The starting design is a 116-residue nanobody that sits against a bacterial SnoaL-like domain-containing protein, using all three CDR loops and part of its framework.

Target sequence: MTNATVLEDLFDRWERVWHEGAFDLVESCVAPSYVRHDEMGDRTVAREDYAAELSRLRQARPDIRIIVYDHSFEGDRAWFRFTMKWTDLESSEVRTRAGLQSYRTEAGRLAETWVIMQPVGSAWSDTVAQASWTGRAPGR

Starting nanobody: EVQLVESGGGLVQPGRSLTLSCAASGFTFSDYVMGWYRQAPGKQRELVAAIYKGNTNYADSVKGRFTISRDNAKNSIYLQMNSLRPEDTALYYCAAMDLLTGDGYWGQGTQVTVSS

Numbering runs sequentially along each chain, not by an antibody scheme. Every structure and every effect of a sequence change here is inferred by computation, not measured.

The target's loop residue Met40 nestles among the binder's Val33, Tyr37, Leu47, Ala50 and Met97. CDR2 lies along the target strand from Asp42 to Val45. CDR3 sets Leu99 and Leu100 against the target helix bearing Tyr50 and Glu53, while two binder aspartates, Asp31 and Asp103, pair with target arginines. Each step alters the best design so far, the incumbent.

The first step is p.Asn55Tyr in CDR2, where Asn55 rests against the target's Arg43 and Thr44 and hydrogen-bonds to the Thr44 backbone. So, the variant versus the incumbent: it is predicted to bind far more weakly. No reliable pose emerges. A plausible reading is that tyrosine is too bulky to sit so close to the strand and keep that bond.

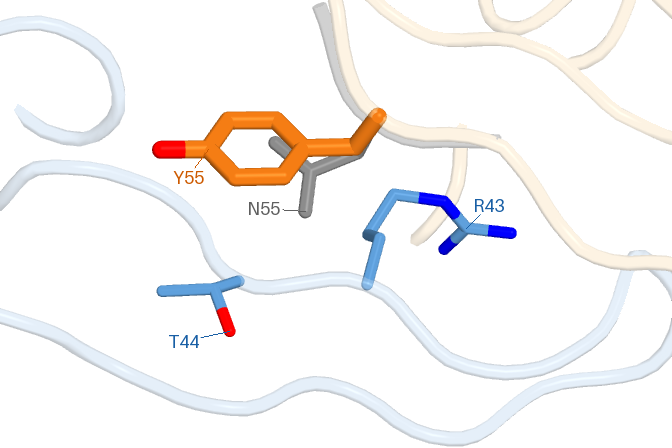
The p.Asn55Tyr change beside Arg43 and Thr44, with the old side chain gray, the new one orange and target residues blue. Dashes in these pictures mark polar contacts in a single prediction; a bond that most other predictions lack is treated as absent in the text.

Next comes p.Leu100Asn/p.Asp103Ser in CDR3. Leu100 lies against the target's Tyr50, Glu53, Leu54 and Leu57, and Asp103 forms salt bridges with its Arg61 and Arg97. With this pair, the binder may well bind much less avidly, and the prediction cannot place it with confidence. Losing either the hydrophobic contact or the charge pairing could be responsible.

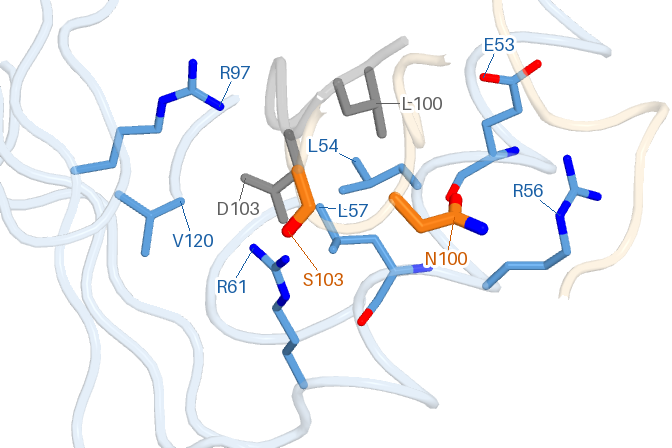
The p.Leu100Asn/p.Asp103Ser changes near the target's Glu53, Leu54, Leu57, Arg61 and Arg97.

The p.Asp31Gly/p.Asp103Thr step replaces both aspartates: Asp31 in CDR1, which pairs with the target's Arg56, and Asp103 again. Here's the takeaway: predicted binding deteriorates sharply. The pose is uncertain. Removing two negative charges that face arginines is a likely cause, though their separate costs are unknown.

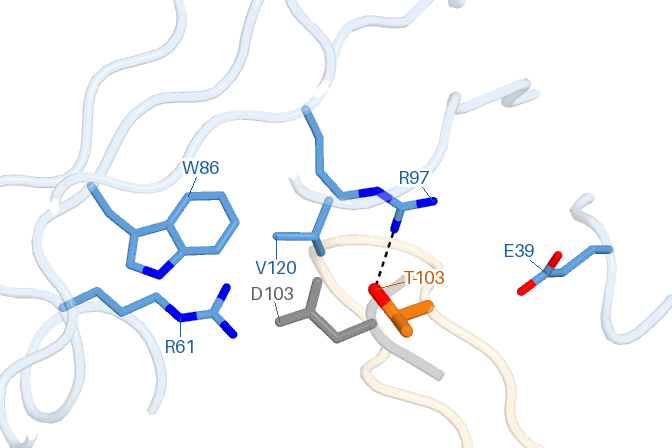
The p.Asp103Thr change with the target's Glu39, Arg61, Trp86 and Arg97.

With p.Leu100Trp, the leucine on the target helix becomes a large aromatic. Swapped into the incumbent, the change impairs modelled binding. Tryptophan keeps the leucine's partners, reaches the target's Trp18 and hydrogen-bonds to its Glu53 backbone. But the binder shifts: its Tyr37 loses the target's Glu39 and Met40, and its Val33 loses Arg43. Making room for the ring seems to cost more elsewhere than it gains locally.

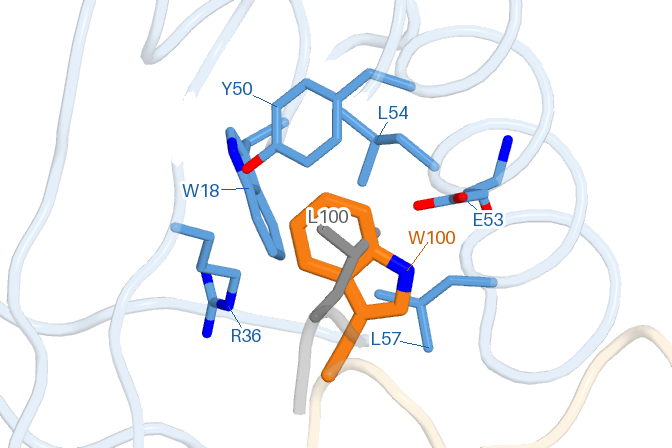
The p.Leu100Trp change among the target's Trp18, Tyr50, Glu53, Leu54 and Leu57.

The next step is p.Val33Leu/p.Thr101Ser. Val33 touches the target's Met40 and Arg43; Thr101 fits against its Leu57, Arg61 and Met84 and makes a backbone hydrogen bond to Arg97. Computed affinity afterward stands far below the incumbent's, with no dependable pose. Adding a carbon at one site and removing one at the other looks mild, so at least one site may need a close fit.

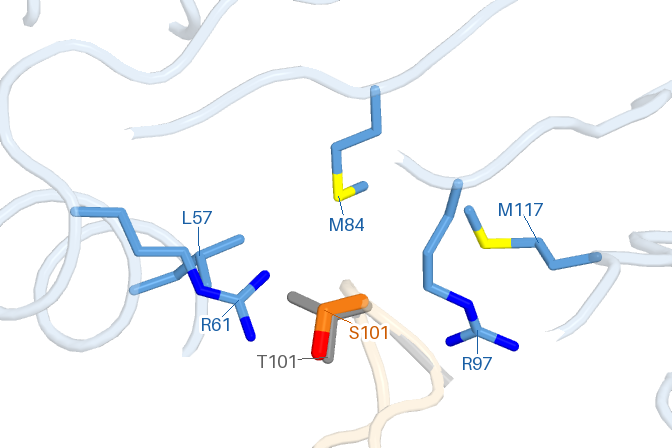
The p.Thr101Ser change near the target's Leu57, Arg61, Met84 and Arg97.

In p.Asp31Gln/p.Thr101Glu, the partner of the target's Arg56 turns neutral, and the threonine beside its Leu57 and Met84 turns acidic. For this variant, binding is expected to deteriorate greatly. Gln31 only grazes the target's Glu53. Glu101 keeps the backbone bond but loses threonine's packing, and the binder's Asp103 loses its bridge to Arg97. A new bridge from binder Lys53 to target Asp49 does not compensate. A carboxylate may suit the partly hydrophobic site around position 101 poorly.

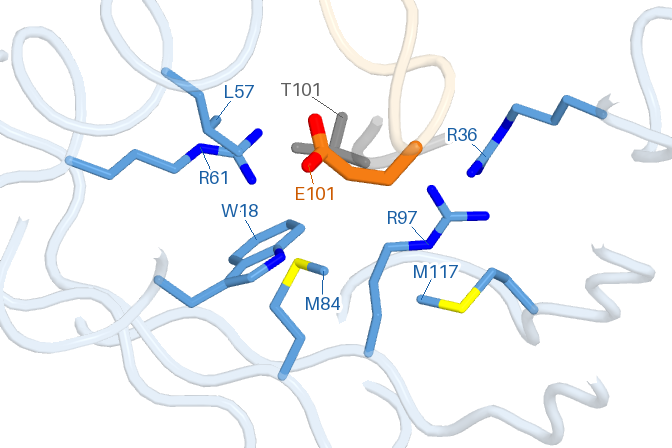
The p.Thr101Glu change with the target's Leu57, Arg61, Met84 and Arg97.

Then comes p.Asp31Thr/p.Gly104Lys, replacing the same aspartate opposite Arg56 along with a CDR3 glycine that has no lasting target contact. Set against the incumbent, this variant is predicted to bind tighter, and both changes carry forward. Lys104 forms a salt bridge with the target's Glu39, and Thr31 leans on its Glu53. The binder's Asn57 gains contact with target Gly41 and Asp42, while its Tyr37 loses a bond to the Glu39 backbone. The new charge pair is an appealing explanation, but neither change is tested alone.

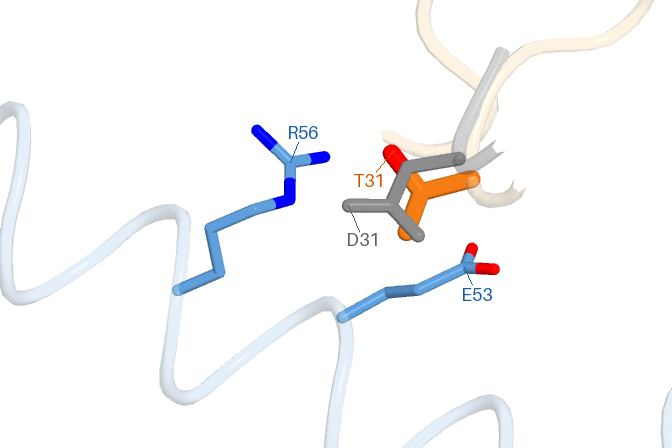
The p.Asp31Thr change beside the target's Glu53 and Arg56.

The p.Lys53Tyr step alters a CDR2 lysine that rests against the target's Asp49. With it, the model suggests, the binder may well hold the target far less avidly. Tyr53 meets the target's Arg56 instead. A positive charge near the acidic Asp49 may be worth more than this ring contact.

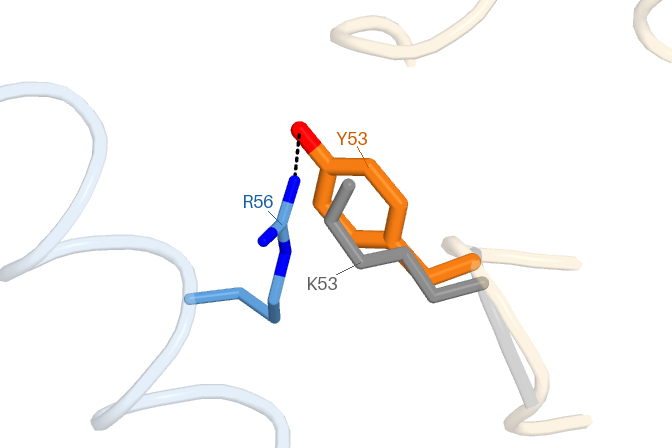
The p.Lys53Tyr change with the target's Arg56.

Next door, p.Tyr52Arg replaces a ring that contacts the target's Arg43, Val45 and Glu53 and hydrogen-bonds to that glutamate. The takeaway here: computed binding falls steeply. No trustworthy pose results, but arginine would give up the aromatic surface and bring a like charge toward Arg43.

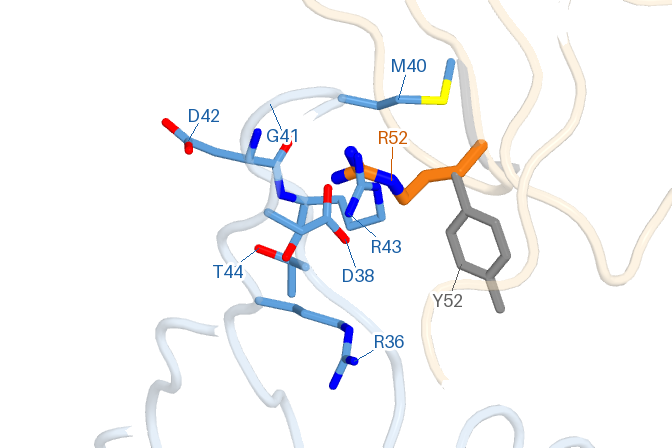
The p.Tyr52Arg change near the target's Arg36, Asp38, Met40 and Arg43.

The p.Asn55Ser step returns to the asparagine that touches the target's Arg43 and bonds to its Thr44 backbone. Placed in the incumbent, the change boosts predicted binding and is kept. Serine makes the same contacts, so they alone don't explain the gain. Taken with the tyrosine result, it suggests that a small polar side chain fits best beside this strand.

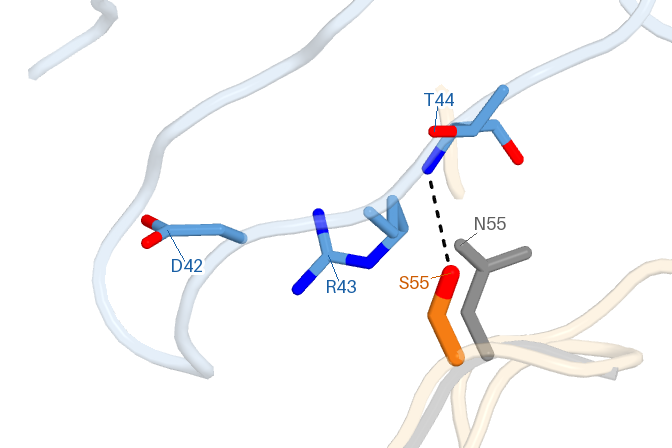
The p.Asn55Ser change alongside the target's Asp42, Arg43 and Thr44.

In p.Tyr52Ser/p.Lys104Arg, the tyrosine on the target's Arg43 and Val45 changes together with the lysine paired with its Glu39. Modelled affinity lands far below the incumbent's. The pose shifts, with Ser52 hydrogen-bonding to the target's Arg56 and Arg104 bonding to the Glu39 backbone in place of the salt bridge. The binder's Val33 loses Arg43 and its Ala50 loses Met40, which binder Leu99 now touches. The missing ring could underlie both results at position 52, although Arg104 may contribute here.

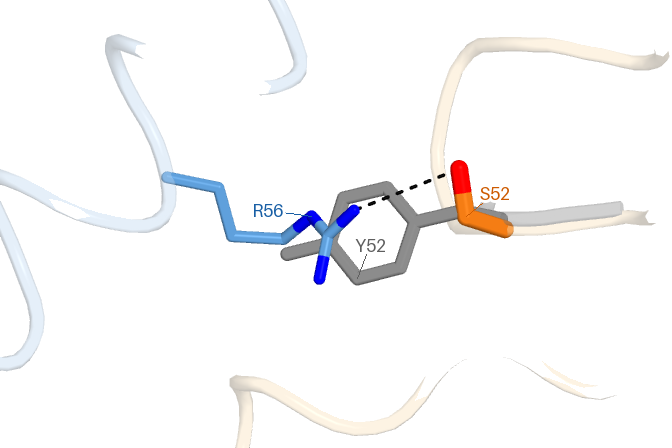
The p.Tyr52Ser change with the target's Arg56.

Next is p.Phe29Val/p.Gly102His. Phe29 in CDR1 makes no consistent target contact, and Gly102 in CDR3 offers a backbone hydrogen bond to the target's Arg97. For this variant, binding probably improves, by the model's account, and it becomes the incumbent. His102 keeps that bond, adds one to the target's Arg36 and settles against its Asp38, Val115 and Met117. Val29 stays off the interface, and the binder's Thr31 and Lys53 lose their contacts. Histidine plausibly fills unused space, though an indirect effect of Val29 cannot be excluded.

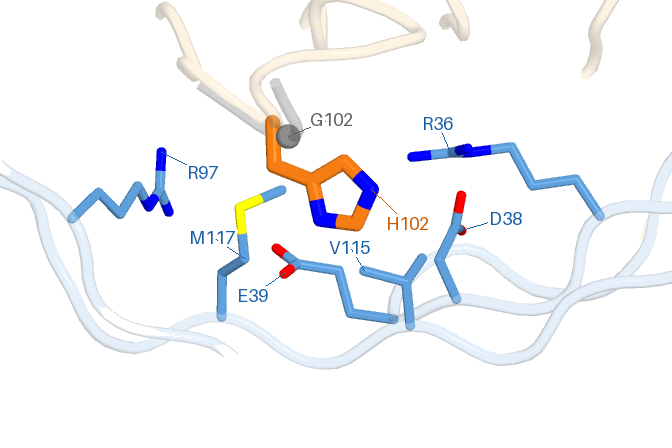
The p.Gly102His change among the target's Arg36, Asp38, Arg97, Val115 and Met117.

The p.Gly54Glu step puts an acid in place of a CDR2 glycine with no regular target partner. So, this variant versus the incumbent: they are predicted to bind about the same, and glycine stays. Glu54 finds no steady partner either, which probably explains the indifference.

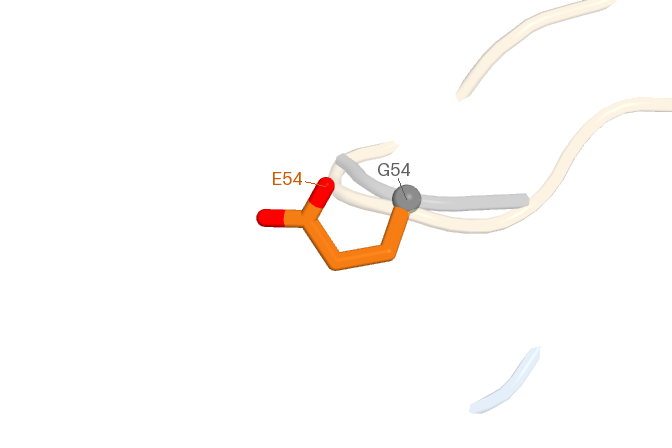
The p.Gly54Glu change, with no target residue near enough to draw.

With p.Gly35Tyr/p.Ala50Leu, two small residues grow beside the target's Met40, which Gly35 just brushes and Ala50 sits against. Introduced into the incumbent, the pair severely impairs computed binding. Tyr35 now contacts Met40 and Leu50 meets the target's Gly41. Although some contacts form elsewhere, the binder's Val33 and Leu47 lose Met40, and its Ser55 loses Arg43. The added bulk seems to crowd the hollow that holds the methionine.

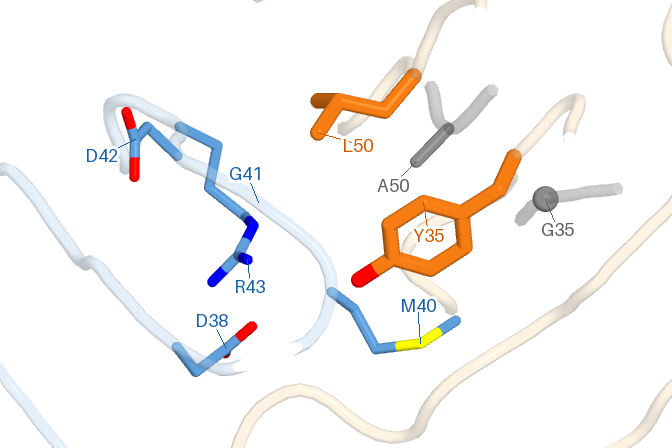
The p.Gly35Tyr/p.Ala50Leu changes around the target's Met40, Gly41 and Arg43.

The p.Gly35Lys/p.Thr101Glu step places charges at the glycine near the target's Met40 and the threonine against its Leu57, Arg61 and Met84. Predicted affinity stands far below the incumbent's, and no convincing pose is found. Either charge could be costly in such nonpolar surroundings.

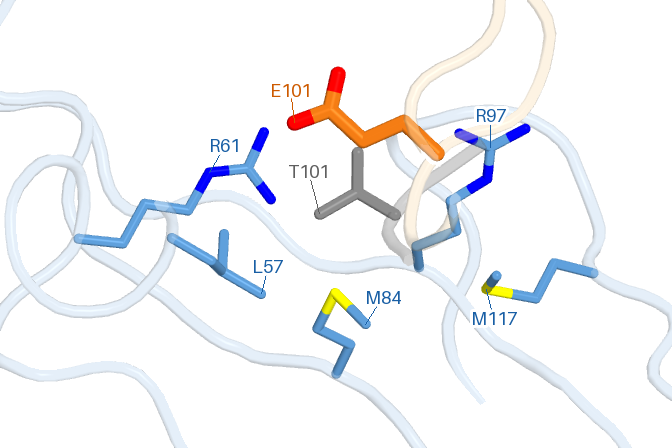
The p.Thr101Glu change near the target's Leu57, Arg61, Met84 and Met117.

The best design overall carries p.Phe29Val/p.Asp31Thr/p.Asn55Ser/p.Gly102His/p.Gly104Lys. It has a confidently modelled interface and is predicted to bind far better than the start.

Final nanobody: EVQLVESGGGLVQPGRSLTLSCAASGFTVSTYVMGWYRQAPGKQRELVAAIYKGSTNYADSVKGRFTISRDNAKNSIYLQMNSLRPEDTALYYCAAMDLLTHDKYWGQGTQVTVSS

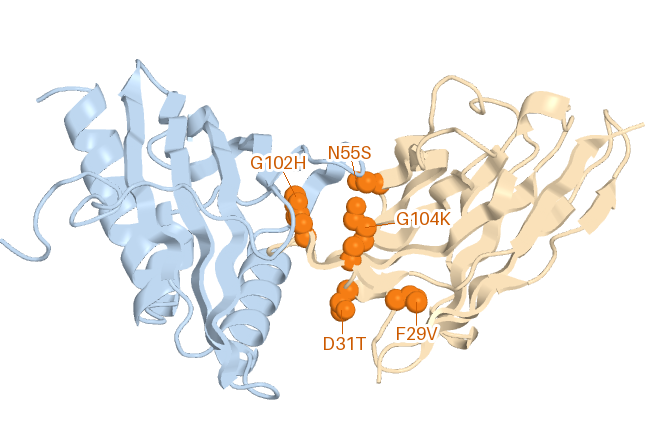
The whole final complex, with the target pale blue, the binder pale orange and side chains that differ from the start as orange spheres.

What does this target want? The predictions favor a hydrophobic cradle for its Met40, built from the binder's Val33, Tyr37, Leu47, Ala50 and Met97, with positions 35 and 50 kept small. Along the adjoining target strand, they favor aromatic Tyr52, a small hydrogen-bonding residue such as serine at 55, and the backbone contact that Asn57 makes. Lysine is preferred to tyrosine at binder position 53.

In CDR3, the favored design keeps Leu99 and Leu100 against the helix, threonine at 101 and histidine at 102, where it both packs and hydrogen-bonds. Its charges complement the target's: Asp103 faces Arg61 and Arg97, and Lys104 faces Glu39. The salt bridge from binder position 31 appears dispensable. The predictions argue against large rings at 55 and 100 and arginine at 52. Less directly, since those changes come in pairs, they also discourage crowding the Met40 cradle, putting an acid at 101 or removing the one at 103.